Researcher: The target is the hydrogenase-1 expression protein HyaE from Sutterellaceae.

Target sequence: MAVKLNAPTAELVRINVDEHPLFKRIWDDKTITRITDANAETVTKAQGLSALCIVDDPVMYKETLDMAVIGPELFNLFGGTLTAQGFTDPAFGRRIANTLGIRRLPAFAVFRFGEMMGAIEGLQDWDVYEAKLVEILTGETAQPKRKIVIGNA

Starting minibinder sequence: MEGLSREEKRRRIDEFLEEVRKVLKLPEKEMLKGLDRVAKYASMNFPLPIVFAVAKMVILIRMLVRKGESFSREEFYERLKKRVYEIFNQ

The two are predicted to dock like this:
């Protein structure tokens, strides 16, 4: 509807993710998979190293717009090492996050051979993203699974 | 890769590390593009632990460049080389 009200209100402001410039550049990027319930495992269960941006409805959660700016840059930090990278359609982000045990959106999750290595929950300053991604990628888990076997020494 | 002799795997690793070394000597803008190129090569050709090591280096260098902080490119190369050979020799 092209009817103008003199000032837009929150009820009249709509974000069409198919046409919004920030989202459209993501959907048009052939290296980024638009993720729904039907195809999330193409990223979360990919062979190799993969990453997923998870976002909620941009009308209700304005930080989604910030992640639409930041997310592609986070993929670029990996310098081409990702075998799959995805960005959730905002309509599916909460459901996918719930499946992954992620509480706060927007989120950035990293997977290795189908295992989640870690996630950065909530919108962060760039320096925090960099530091947390390094922590995830170093494998600095102090609890290696090799210690599960009990019985000797 | 998987069908290669240990000698051929070692040769491919040596060639890769030499390319990384060359990239790390380029001017900053060209270095960053080269890092993307070698990271992509690694993701297509090497086992994931090596891919992890390369990704870590690329992220750290990009972080330092963005902050305008000085760093030793030779030190980054030596750390990567050491890690890659540790992985290969296991």
């Amino acid at each position: 509807m092209a009817v103008k009200l003199n000032a837009p209100t929150a009820e009249l402001v709509r974000i069409n993710v198919d046409e919004h410039p920030l989202f459209k550049r993501i959907w048009d990027d052939k290296t980024i998979t638009r993720i729904t319930d039907a195809n999330a495992e193409t990223v979360t269960k990919a062979q190799g190293l993969s990453a997923l941006c998870i976002v909620d409805d941009p009308v209700m959660y304005k930080e989604t717009l910030d992640m639409a700016v930041i997310g592609p840059e986070l993929f670029n930090l990996f310098g081409g090492t990702l075998t799959a990278q995805g960005f959730t359609d905002p309509a599916f982000g909460r459901r996918i996050a719930n499946t992954l045990g992620i509480r706060r959106l927007p989120a950035f999750a990293v997977f290795r051979f189908g295992e989640m290595m870690g996630a950065i929950e909530g919108l962060q300053d760039w320096d925090v993203y960099e530091a947390k991604l390094v922590e995830i990628l170093t494998g600095e888990t102090a609890q290696p699974k090799r210690k599960i076997v009990i019985g000797n020494a | 890769m998987e069908g290669l002799s240990r000698e051929e795997k070692r040769r491919r690793i040596d060639e890769f590390l030499e390319e990384v070394r060359k990239v790390l000597k380029l001017p900053e803008k060209e270095m960053l593009k080269g890092l993307d190129r070698v990271a992509k090569y690694a993701s297509m050709n090497f086992p994931l632990p090596i891919v992890f090591a390369v990704a870590k280096m690329v992220i750290l260098i990009r972080m330092l460049v963005r902050k305008g902080e000085s760093f030793s490119r030779e030190e980054f190369y030596e750390r990567l080389k050491k890690r890659v050979y540790e992985i290969f020799n296991q």

Modeller: All structures and binding effects discussed here are computed predictions, and none has been measured.

Researcher: The first variant has arginine in place of Phe52, in the binder's third helix. The phenylalanine rests against the target's Leu49, Arg112 and Leu137. What happens?

Modeller: The edit is predicted to be tolerated, with no gain, so the parent sequence stays. The variant cannot be placed reliably on the target, which leaves it unclear how arginine would fit this largely hydrophobic patch.

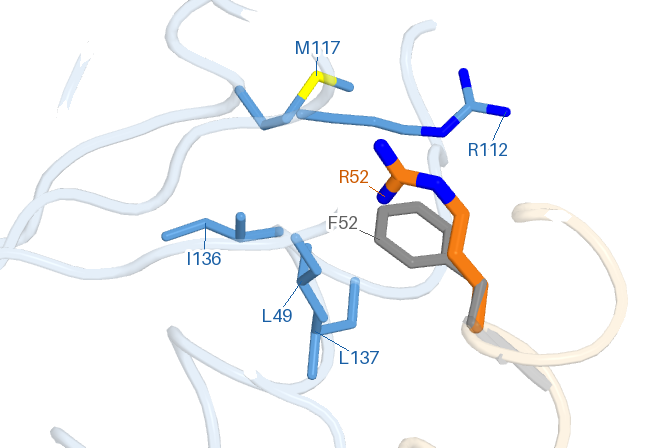
Arginine in place of Phe52, overlaid on the parent pose near Leu49, Arg112 and Leu137, with the old side chain gray, the new one orange and target residues blue. Dashes in these pictures mark polar contacts in a single prediction; the text counts only contacts that most of the models share.

Researcher: What about serine in place of Ala39, which touches the target's Thr81 from the second helix?

Modeller: It ranks about level and is not adopted. Serine keeps that contact, probably because it is nearly as small. Elsewhere, the binder's Asp36 gains a hydrogen bond to the target's Gly80 backbone, and its Arg66 switches from the target's Glu130 to Glu73.

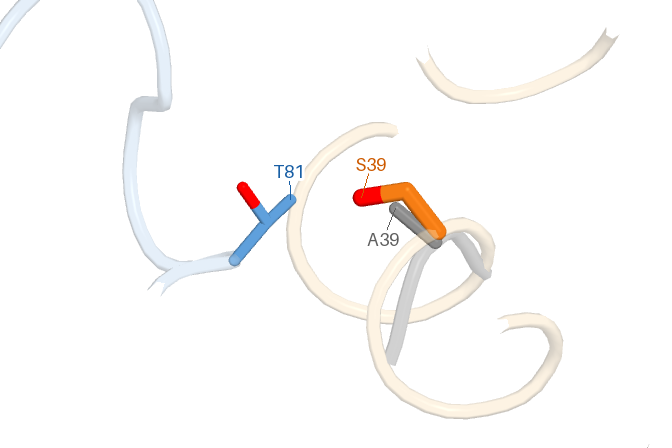
Serine in place of Ala39 beside the target's Thr81, with the old binder overlaid on the new pose.

Researcher: And proline in place of Asp36, which lies against the target's Gly79?

Modeller: That is predicted to be damaging, and the binding position is uncertain. Proline lacks a backbone NH and may disturb the second helix.

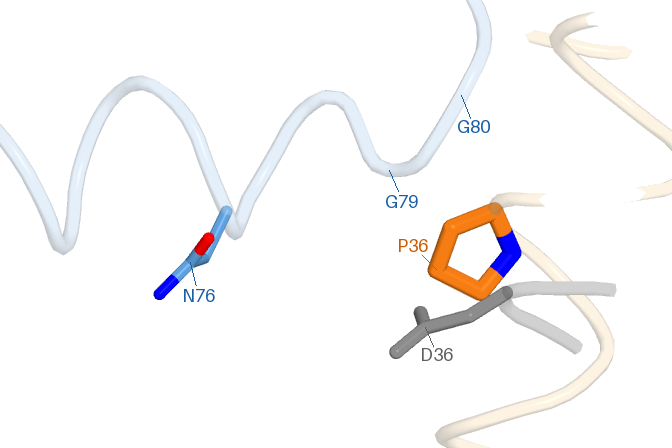
Proline in place of Asp36, with the target's Asn76, Gly79 and Gly80.

Researcher: Suppose glutamate goes in place of Ala39, next to the target's Thr81.

Modeller: The variant ranks lower, with no dependable pose. A long, charged side chain may not fit so close to the target's loop.

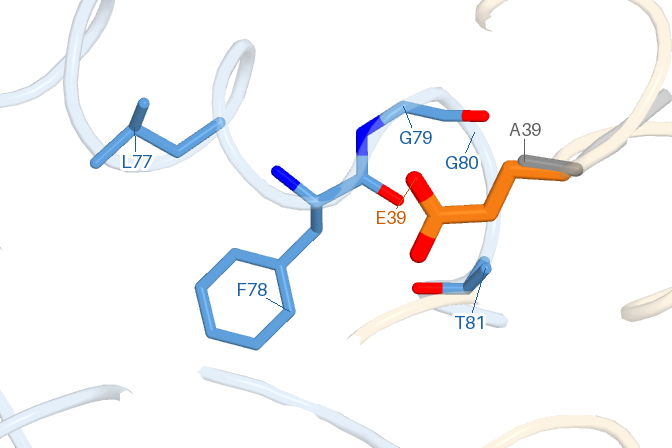
Glutamate in place of Ala39, overlaid on the parent pose beside target residues Leu77 to Thr81.

Researcher: In the third helix, Met63 leans on the target's Glu130. How does arginine in its place fare?

Modeller: It is predicted to bind much more tightly and becomes the parent sequence. Arg63 still lies against Glu130 and forms salt bridges with it and the target's Asp127, so matching this acidic patch probably explains the gain. The binder's Lys67 also pairs with Asp127, and its Ile59 reaches the target's Val134.

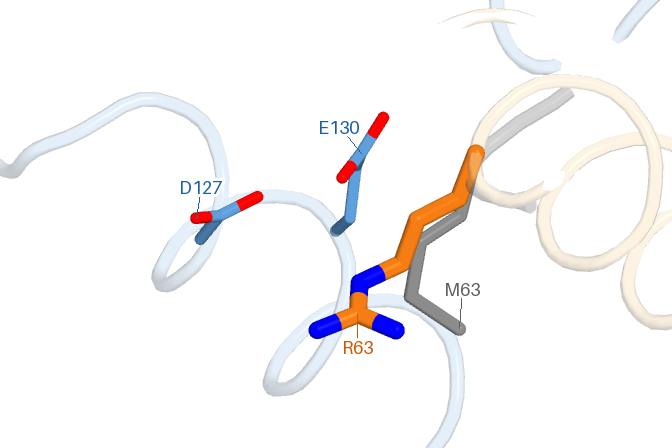
Arginine in place of Met63, with the target's Asp127 and Glu130.

Researcher: Then leucine in place of Arg63, the partner of those acids?

Modeller: It ranks far lower and has no trustworthy pose. Leucine cannot form salt bridges, which likely accounts for the drop.

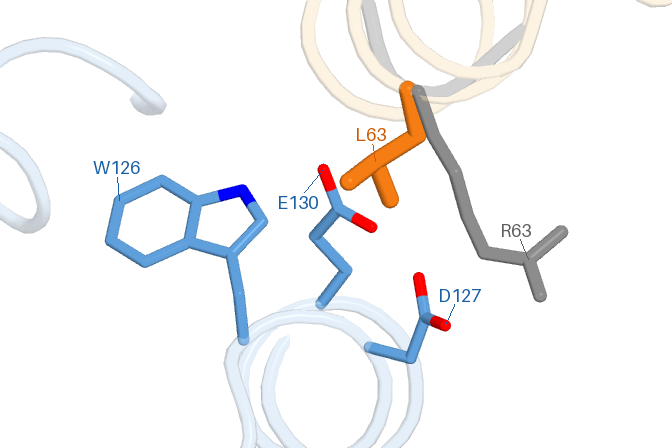
Leucine in place of Arg63, overlaid on the parent pose near the target's Trp126, Asp127 and Glu130.

Researcher: The binder's terminal Gln90 makes no lasting contact with the target. What does arginine in its place do?

Modeller: Weaker binding is predicted. Arginine only grazes the target's Gly151, and the contacts offer no explanation.

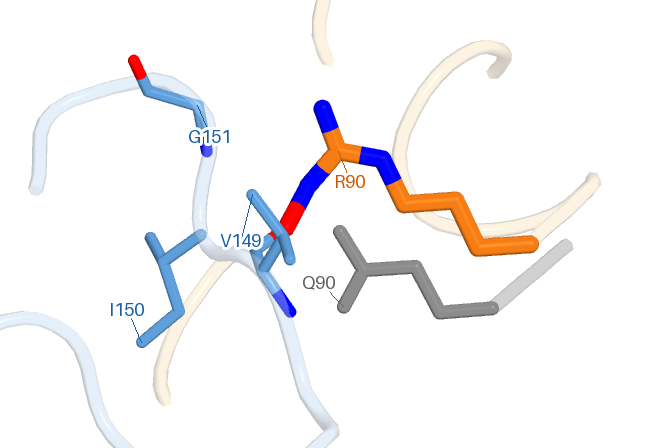
Arginine in place of Gln90, with the target's Val149, Ile150 and Gly151.

Researcher: And glutamine in place of Lys40, which brushes the target's Gly79 and Gly80 from the second helix?

Modeller: This ranks lower. Glutamine brushes the same residues, so the lost charge may matter, though the contacts do not show how.

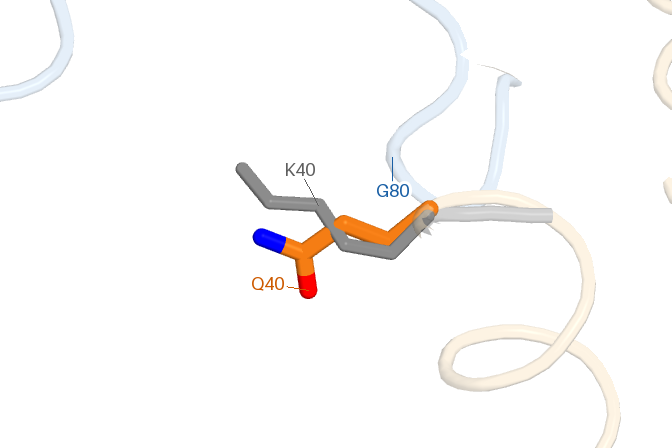
Glutamine in place of Lys40, with the target's Gly80.

Researcher: Lys56, in the third helix, touches the target's Val134 and hydrogen-bonds to its Thr138. What about leucine in its place?

Modeller: The edit is predicted to be damaging. Leucine touches both residues but cannot make the hydrogen bond, a plausible cause. The binder's Ile59 also moves from Val134 to the target's Phe78.

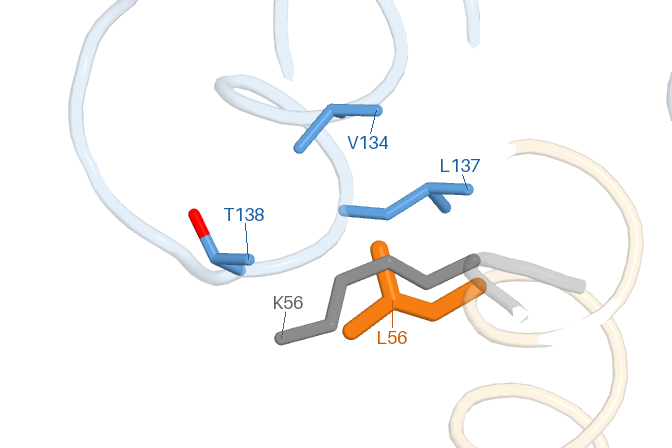
Leucine in place of Lys56, with the target's Val134, Leu137 and Thr138.

Researcher: In the current parent sequence, Ala39 sits against the target's Gly79. How does glutamate in its place do here?

Modeller: It ranks far lower, and its placement is unreliable. As before, the loop seems to leave little room for a large, charged group.

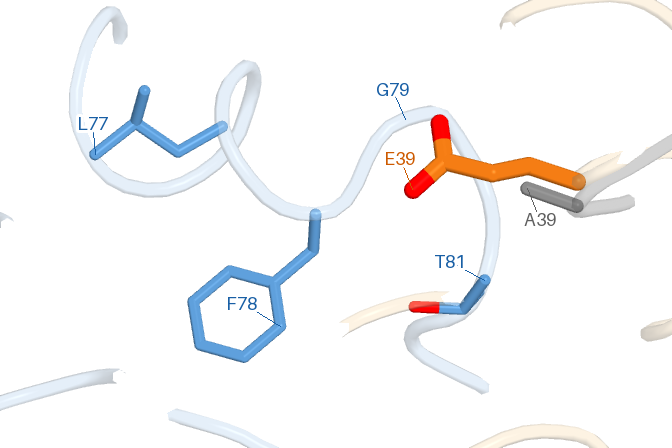
Glutamate in place of Ala39, with the target's Leu77, Phe78, Gly79 and Thr81.

Researcher: What about histidine in place of Arg63, which pairs with the target's Asp127 and Glu130?

Modeller: Much weaker binding is predicted. Histidine touches Glu130 and hydrogen-bonds to it, but the salt bridges disappear. Being shorter and mostly uncharged, it apparently cannot stand in for arginine.

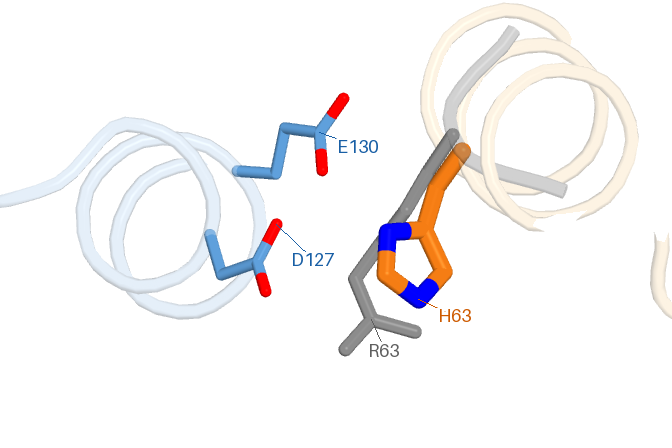
Histidine in place of Arg63, with the target's Asp127 and Glu130.

Researcher: And threonine in place of Ala39, against the target's Gly79?

Modeller: It is predicted to be very damaging, with no convincing pose. Serine is tolerated in the starting design, so threonine's extra branch may crowd the loop or strain the binder's helix.

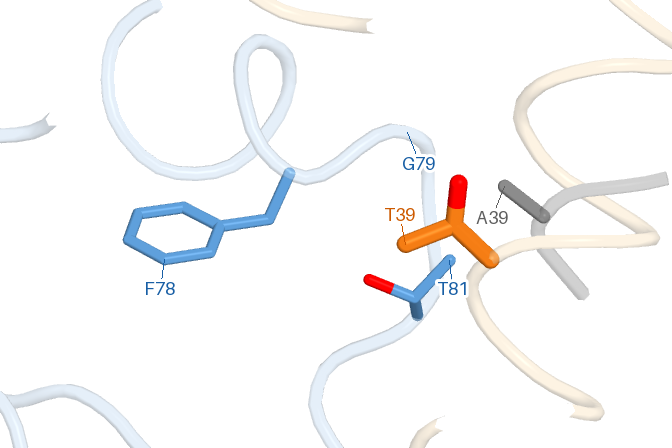
Threonine in place of Ala39, with the target's Phe78, Gly79 and Thr81.

Researcher: Ala53, in the third helix, only skims the target's Thr141. What follows from glutamine in its place?

Modeller: The variant ranks far lower. Glutamine finds no stable partner, and the binder shifts. Its Phe52 loses the target's Arg112, and its Arg63 loses the salt bridge to the target's Glu130. The added bulk may disturb how the helix sits.

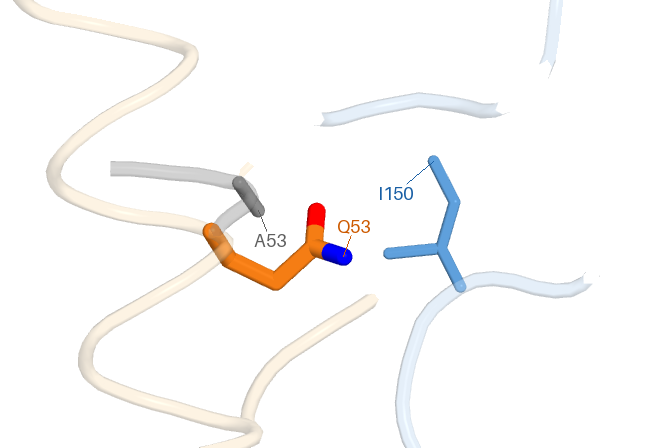
Glutamine in place of Ala53, with the target's Ile150.

Researcher: On the same helix, Ala55 touches the target's Thr81. What about leucine in its place?

Modeller: This is predicted to be highly advantageous and becomes the parent sequence. Leucine keeps Thr81 and reaches the target's Phe78 and Leu137, probably filling hydrophobic space that alanine leaves empty. The binder shifts, bringing its Lys56 against the target's Thr138, while its Ala39 and Ile59 leave the target's Gly79 and Leu77, respectively.

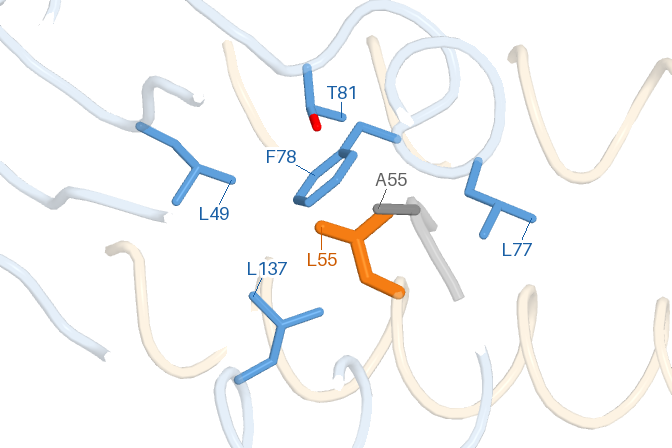
Leucine in place of Ala55, with the target's Leu49, Leu77, Phe78, Thr81 and Leu137.

Researcher: A helical turn along, Ile59 rests on the target's Glu130 and Val134. And phenylalanine in its place?

Modeller: It is predicted to bind much more weakly. The ring meets the target's Leu77, Phe78, Leu133, Val134 and Leu137, but the pose moves. It may wedge the binder out of position, so broader contact need not mean a better fit.

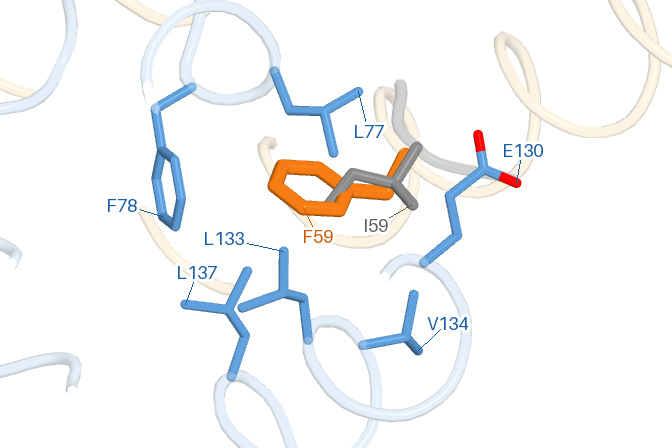
Phenylalanine in place of Ile59, with the target's Leu77, Phe78, Glu130, Leu133, Val134 and Leu137.

Researcher: What about valine in place of Leu60, which also touches the target's Val134?

Modeller: The ranking is essentially unchanged, and the parent sequence stays. Valine hardly reaches Val134, but the binder's Lys56 gains contact with the target's Leu137 and a hydrogen bond to its Thr138, perhaps compensating.

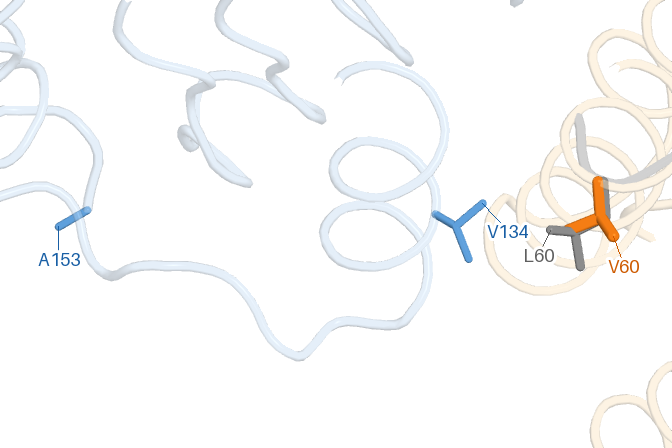
Valine in place of Leu60, with the target's Val134 and Ala153.

Researcher: Leu55 nestles against the target's Phe78, Thr81 and Leu137. How does glutamine in its place fare?

Modeller: It ranks far lower. Glutamine still reaches Phe78 and Leu137 but loses Thr81, and the binder's Lys56 leaves the target's Val134. A polar amide is probably costly to bury here, suggesting that size alone is not enough.

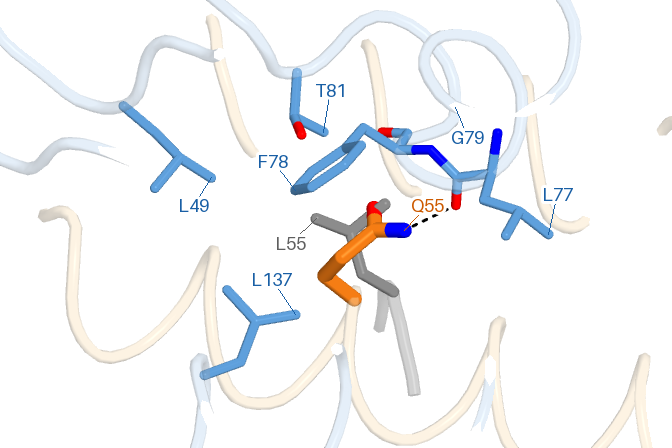
Glutamine in place of Leu55, with target residues including Phe78, Thr81 and Leu137.

Researcher: And lysine in place of Arg66, a third-helix residue that lies on the target's Trp126 and forms a salt bridge with its Glu130?

Modeller: The edit is predicted to be very damaging. Lysine scarcely touches Trp126 and lacks the salt bridge despite keeping the charge. Arginine's reach and flat guanidinium group probably let it serve both partners.

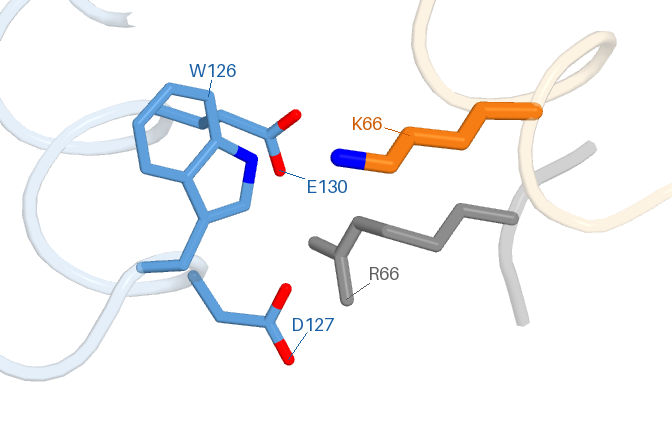
Lysine in place of Arg66, with the target's Trp126, Asp127 and Glu130.

Researcher: Which design is best overall?

Modeller: The one with arginine in place of Met63 and leucine in place of Ala55. It ranks far above the start, and its interface is predicted with confidence.

Final sequence: MEGLSREEKRRRIDEFLEEVRKVLKLPEKEMLKGLDRVAKYASMNFPLPIVFAVLKMVILIRRLVRKGESFSREEFYERLKKRVYEIFNQ

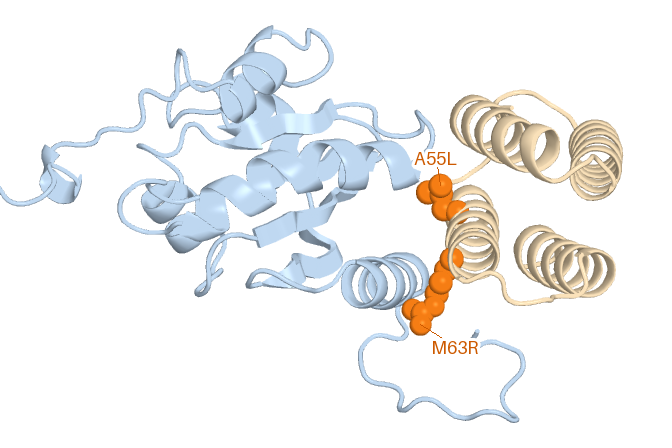
The final complex, with the target pale blue, the binder pale orange and the side chains that differ from the start as orange spheres.

Researcher: What does this target want from a binder?

Modeller: The predictions favor a helix that is hydrophobic along one stretch and rich in arginine further on. The binder's Leu55 fits against the target's Phe78, Thr81 and Leu137, while its Ile59 meets the target's Val134, and its Lys56 lies beside the target's Thr138. The binder's Arg63 and Arg66 engage the target's Asp127, Glu130 and Trp126.

The binder's Leu48 and Phe52 cover the region around the target's Arg112, although the need for an aromatic at 52 remains unsettled. At the edges, the binder's Asp36 and Ser43 touch the target's Gly79 and Thr81, and its Arg79 hydrogen-bonds to the backbone of the target's Ile150.

The predictions also favor small side chains at binder positions 39 and 53, while 60 accepts leucine or valine. They argue against proline at 36, glutamine at 40 or 55, leucine at 56, phenylalanine at 59, arginine at 90, and giving up the arginine at 63 or 66.